Shaping a minibinder against a YkgJ family protein

The surface our binder covers combines a short helix, a strand and loops rich in charged side chains. It belongs to a YkgJ family cysteine cluster protein from Myxococcia, and the binder is a 64-residue miniprotein with three helices. All structures and outcomes here come from a prediction model, so real binding may differ.

The target sequence: MSVPWFADGLRFACTRCGNCCRGAGSVRVSDAEIVRLSRRLALDDLEFRAMYTRRLRGGDVSLRETREKACVFYDPAVGCRVHSDRPLQCRSWPFWSAVVHSPERWAEEAQNCPGMNRGPRRDAGHIARTAERDGTSMGRTAQGSLRRR

The starting binder: MSIFEKIHEKIKDLNDEELREYAREVLDDLIESGSIGPSSEEMYEDNFETMLEQFKLMRDRLRR

Backbone model:
Amino acid sequence: MSVPWFADGLRFACTRCGNCCRGAGSVRVSDAEIVRLSRRLALDDLEFRAMYTRRLRGGDVSLRETREKACVFYDPAVGCRVHSDRPLQCRSWPFWSAVVHSPERWAEEAQNCPGMNRGPRRDAGHIARTAERDGTSMGRTAQGSLRRR
Amino acid sequence: MSIFEKIHEKIKDLNDEELREYAREVLDDLIESGSIGPSSEEMYEDNFETMLEQFKLMRDRLRR
Repeated sequence: MSVPWFADGLRFACTRCGNCCRGAGSVRVSDAEIVRLSRRLALDDLEFRAMYTRRLRGGDVSLRETREKACVFYDPAVGCRVHSDRPLQCRSWPFWSAVVHSPERWAEEAQNCPGMNRGPRRDAGHIARTAERDGTSMGRTAQGSLRRR
Repeated sequence: MSIFEKIHEKIKDLNDEELREYAREVLDDLIESGSIGPSSEEMYEDNFETMLEQFKLMRDRLRR
């Protein structure tokens, strides 16, 4: 209906600061992402789930956290130890629906992510498509399904 | 050899109560080592139930 506030696009280039690995939230993973991560670590599915995941209320699955509340795969010396196989939630940042909801929300998150408002411009179509399937929720429906059509 | 080979050998013959005790022991060791953190009682229980569920599935697989 209306033109989105990000109609002219938004800039982002990851600086590898690690802040998204150390946030308070949960890192949700799909069954397919668990298979991919398991293969990377040379574990079968049950082994990976036992050691690296926890069940959330509502049935979603999250990666475990360290004592410092960081993702279990975050290493201060190197960053994410599984970076090339990151879950969708991590790959879609900062173009989550909740973050691009308004310019105020974008500005708030930019205070903690030095890569926001820098680097290449992503056009509005790309941003909108990314926000529709950002991995921050399994939608309460089938995994990977978009809630809006 | 691997930690999972040790776990597989241990859990194969455990009954449900023994398996529950073993899963708690493994989880508590991970917490003590700092590999994972208890930030609340709720998170501890979520981590424990997840581990127990997977150990039960592993035990069932080993018994086939």

At the outset, the binder's third helix runs past the target's Leu46, Ala50 and several arginines, its first two helices meet target Met51, and a loop lies along target Arg64 to Arg67. Every mutation is in the binder, and each mutant is made from, and compared with, the running best.

1. We begin with histidine 8 to lysine and serine 35 to lysine, and the modelled interface improves. His8, in the first helix, hardly reaches target Glu47, whereas the longer, positive lysine forms salt bridges with target Asp44 and Glu47. Loop position 35 stays peripheral, so Lys8 is the likelier contributor, though neither is tested alone. We keep both.

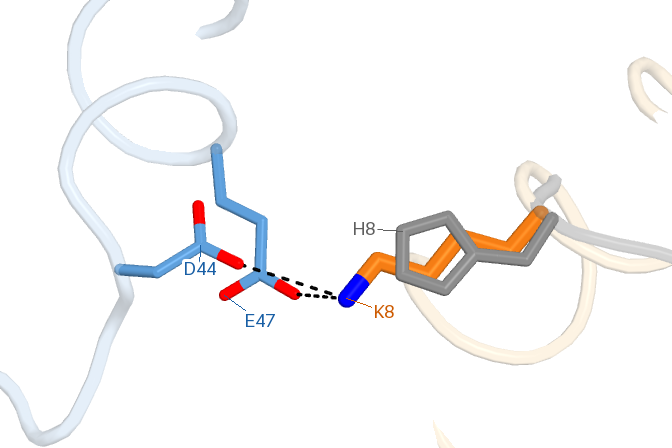
Histidine 8 to lysine near target Asp44 and Glu47, with the old side chain gray, the new one orange and target residues blue. In every panel, a dashed line is a polar contact in that particular model; the description keeps to bonds found in a majority of the models.

2. Glutamine 54 to tyrosine is predicted to be helpful. This third-helix position already lies against target Arg49 and Ala50. The ring extends that packing to target Leu46, and the tyrosine hydrogen-bonds to target Arg55, apparently outweighing the loss of binder Lys8's bridge to target Asp44. Tyr54 stays.

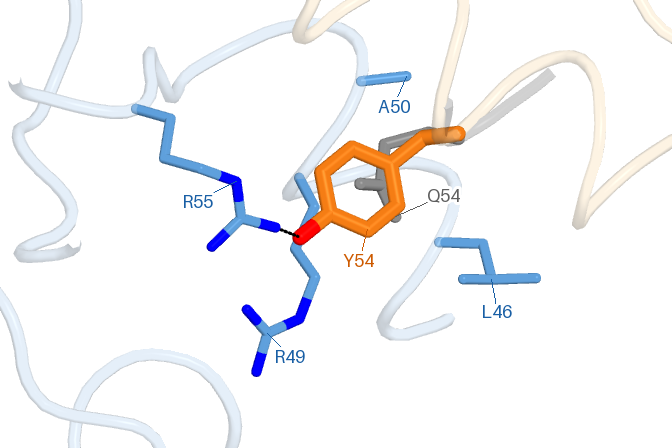
Glutamine 54 to tyrosine beside target Leu46, Arg49, Ala50 and Arg55.

3. With glycine 34 to serine and methionine 58 to isoleucine, the modelled interface deteriorates sharply, and no reliable placement emerges. Previously, Gly34 makes a backbone hydrogen bond with target Arg67, and Met58 rests on target Leu46. The loop may need glycine's flexibility, or branched isoleucine may fit poorly.

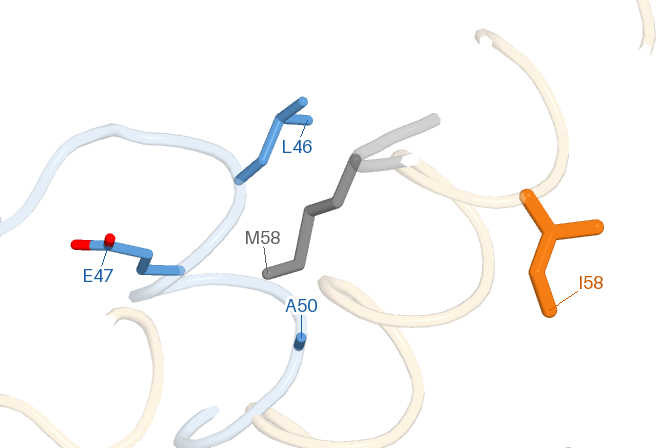
Methionine 58 to isoleucine, overlaid on the earlier pose, with target Leu46, Glu47 and Ala50.

4. Asparagine 47 to aspartate, with leucine 57 to glycine, is predicted to be helpful. Aspartate turns a hydrogen bond with target Arg64 into a salt bridge. That plausibly offsets the packing Gly57 gives up on target Leu46, and the hydrogen bonds binder Thr50 and Tyr54 lose with target Arg55. Both mutations carry forward.

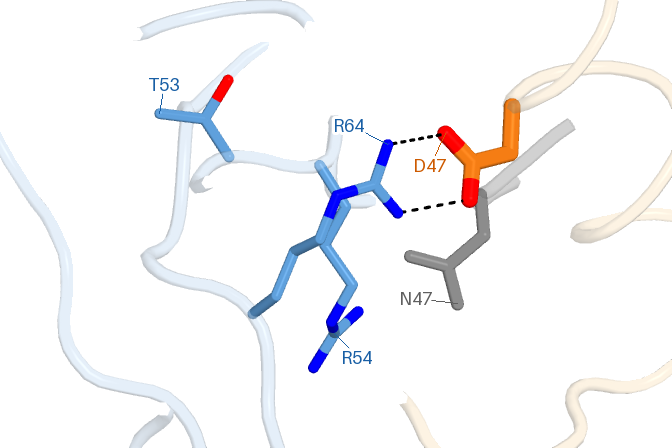
Asparagine 47 to aspartate near target Thr53, Arg54 and Arg64.

5. Leucine 30 to methionine is predicted to be harmless. From the second helix, either side chain covers target Met51. Methionine also reaches target Arg64, without evident benefit, so the running best stands.

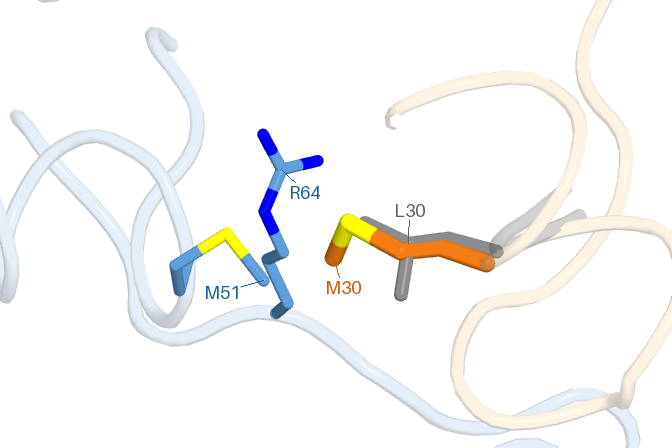
Leucine 30 to methionine with target Met51 and Arg64.

6. Phenylalanine 55 to serine is predicted to be very harmful, leaving the binder's position uncertain. The ring normally lies against target Ala50. A small polar serine probably cannot replace that nonpolar cover, and may also weaken the binder's own core.

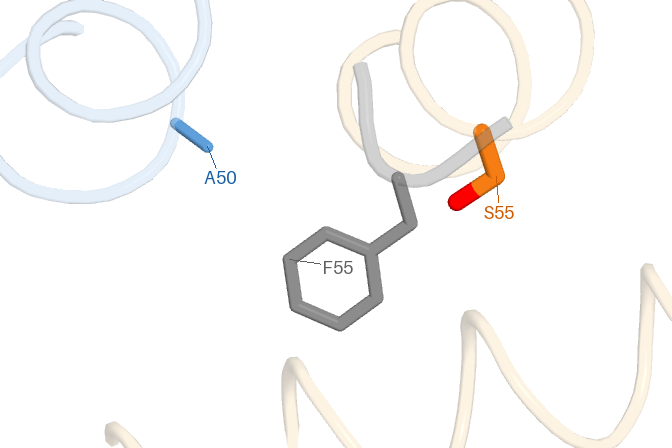
Phenylalanine 55 to serine beside target Ala50.

7. Next come glycine 34 to methionine, aspartate 47 to glutamate and arginine 61 to glutamate. The modelled interface deteriorates severely, with no dependable arrangement. Arg61 had paired with target Asp44 and Asp45, which should repel glutamate. But the glycine bonding to target Arg67 and the aspartate facing target Arg64 change too, so blame cannot be assigned.

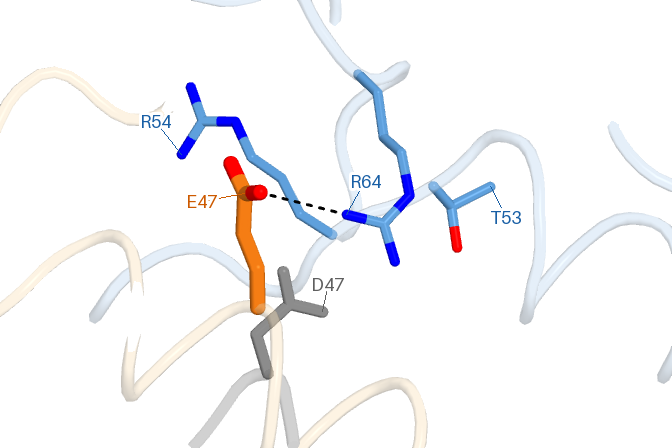
Aspartate 47 to glutamate near target Thr53, Arg54 and Arg64.

8. Valine 26 to methionine is predicted to be harmful. Valine, in the second helix, only grazes target Met51, while methionine settles against it. That added contact does not explain the setback.

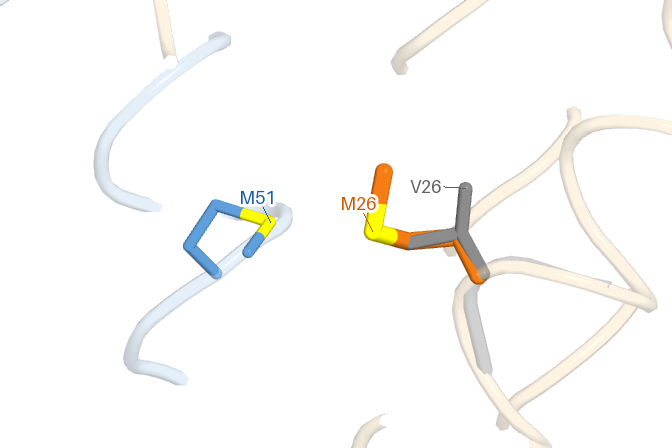
Valine 26 to methionine beside target Met51.

9. For tyrosine 54 to valine and glycine 57 to valine, the modelled interface deteriorates greatly, and the model cannot place the binder with confidence. Valine is probably too short to span target Leu46, Arg49 and Ala50 as tyrosine does. Simple bulk at 57 is a weaker explanation, since leucine fitted there earlier.

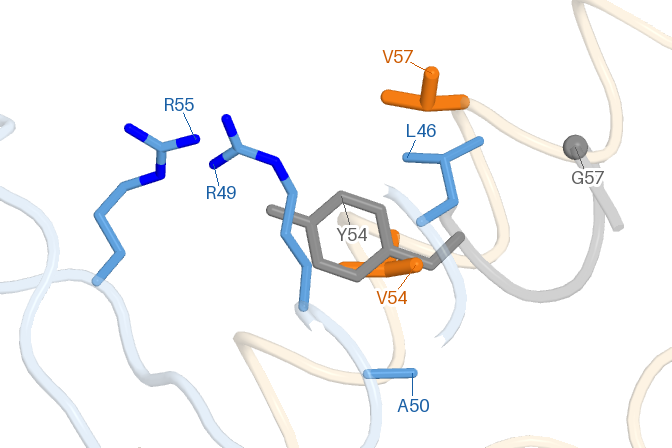
Tyrosine 54 to valine and glycine 57 to valine, with target Leu46, Arg49, Ala50 and Arg55.

10. Leucine 30 to isoleucine plus isoleucine 36 to arginine is predicted to be strongly harmful, yielding no trustworthy complex. Ile36 had leaned on target Arg64, so arginine may bring like charges together. Isoleucine's branching could also disturb the fit at target Met51.

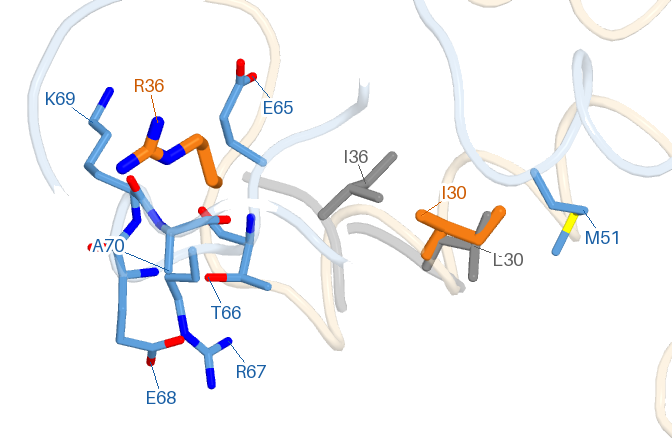
Leucine 30 to isoleucine and isoleucine 36 to arginine, overlaid on the earlier pose, with target Met51 and the Glu65 to Ala70 stretch.

11. Now take phenylalanine 4 to valine, leucine 30 to methionine and glycine 37 to alanine: the modelled interface improves. Val4 retains target Leu43 and Glu47 but lets go of target Met51 and Tyr52. Met30 covers target Met51, and Ala37 preserves the backbone hydrogen bond with target Glu65. Met30 alone was neutral, and the contacts offer no clear reason for the gain. All three join the running best.

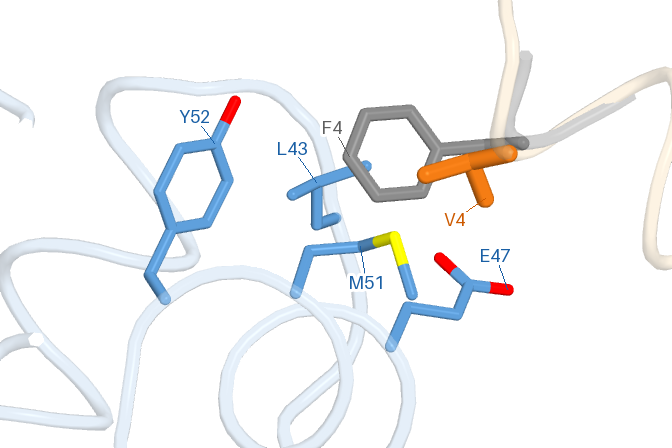
Phenylalanine 4 to valine with target Leu43, Glu47, Met51 and Tyr52.

12. Isoleucine 31 to phenylalanine is predicted to be harmless. This second-helix residue goes from skimming target Arg67 to bonding with it through the backbone. Binder Lys35 gains a backbone bond there too, while Gly34 loses its own. It looks like an even trade, and we retain Ile31.

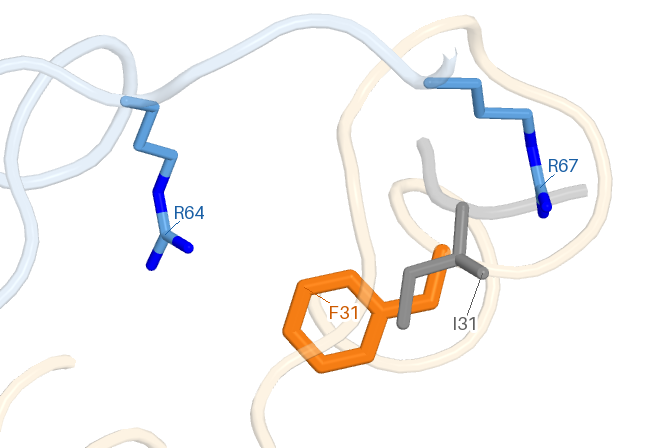
Isoleucine 31 to phenylalanine near target Arg64 and Arg67.

13. Methionine 43 to phenylalanine and aspartate 46 to glutamate leave the modelled interface about as good as before. Met43 only brushes target Arg54, whereas the ring lies on target Arg57; meanwhile, Glu46 drops the salt bridge to target Arg55. These effects may cancel, and neither mutation is adopted.

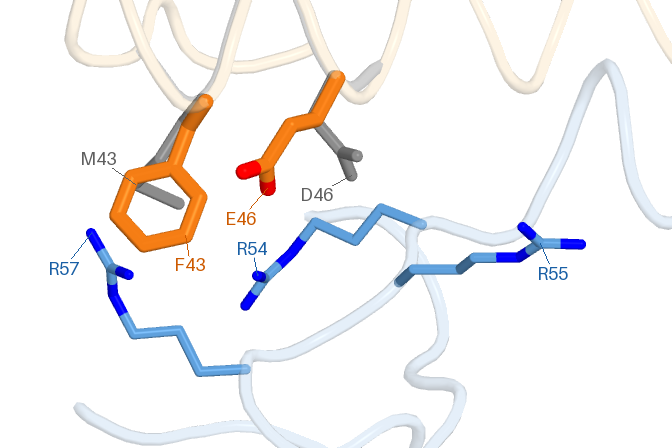
Methionine 43 to phenylalanine and aspartate 46 to glutamate, with target Arg54, Arg55 and Arg57.

14. Under leucine 27 to tyrosine, alanine 37 to proline and aspartate 47 to asparagine, the modelled interface deteriorates markedly. Tyr27 finds no lasting partner. Proline, which lacks an amide hydrogen, touches target Glu65 but loses the backbone bond. Asn47 abandons the bridge to target Arg64 for target Arg54 and Arg55. Either loss could matter.

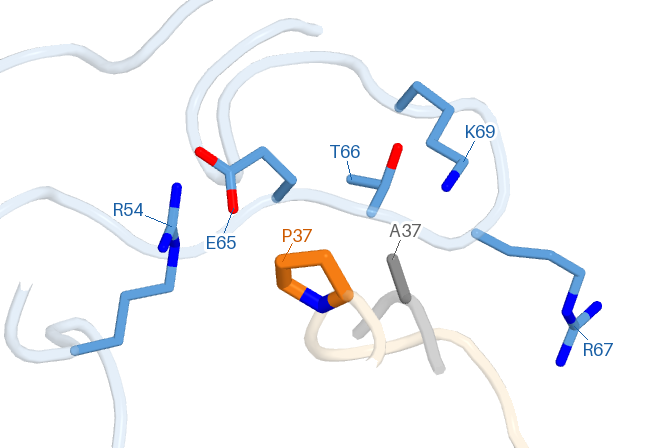
Alanine 37 to proline with target Glu65, Thr66, Arg67 and Lys69.

15. Alanine 37 to aspartate, together with threonine 50 to serine, is predicted to be harmful. Asp37 gains a salt bridge with target Lys69 but forfeits the backbone bond to target Glu65, and the smaller Ser50 nearly loses touch with target Arg55. The new charge pairing apparently fails to compensate.

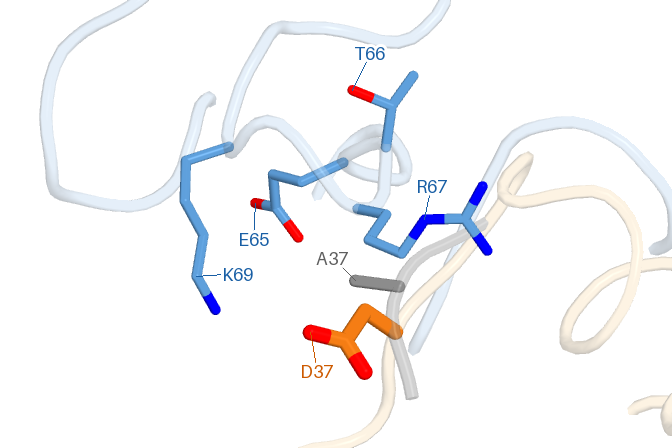
Alanine 37 to aspartate with target Glu65, Thr66, Arg67 and Lys69.

16. Isoleucine 36 to glutamate and alanine 37 to glutamate are predicted to be very harmful. Glu36 exchanges packing on target Arg64 for a salt bridge, while Glu37 loses hold of target Glu65. Complementary charge, it seems, cannot replace the loop's close fit.

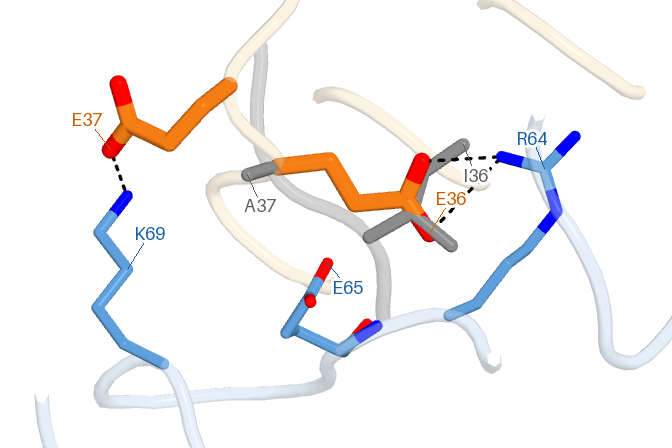
Isoleucine 36 to glutamate and alanine 37 to glutamate, the old binder overlaid on the new pose, with target Arg64, Glu65 and Lys69.

The overall best is mutant 11, whose predicted interface is confident and far better than the starting one. It carries Val4, Lys8, Met30, Lys35, Ala37, Asp47, Tyr54 and Gly57.

Its sequence: MSIVEKIKEKIKDLNDEELREYAREVLDDMIESGKIAPSSEEMYEDDFETMLEYFKGMRDRLRR

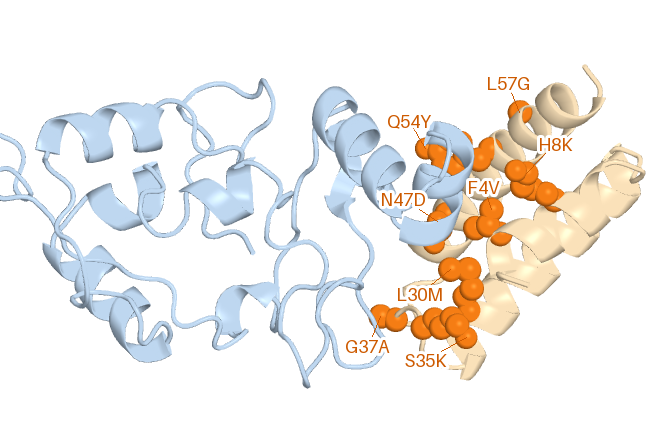
The final complex, with the target pale blue, the binder pale orange and side chains that differ from the start as orange spheres.

So what does this target want? On its helix, the predictions favor nonpolar cover: binder Tyr54 and Phe55 over target Ala50, Met58 on target Leu46, and leucine or methionine at binder position 30 against target Met51. Around that patch they favor opposite charges, with binder Lys8 and Arg61 facing the target's acidic residues, and binder Glu42, Asp46 and Asp47 meeting target Arg57, Arg55 and Arg64, respectively.

In the binder's loop, they favor glycine at 34, isoleucine at 36 and glycine or alanine at 37, preserving backbone bonds to target Arg67 and Glu65. They argue against serine at binder position 55 and methionine at 26. Less certainly, since these come only in combinations, they advise avoiding a small residue at 54, an acid at 61, charge at 36, and proline or acids at 37.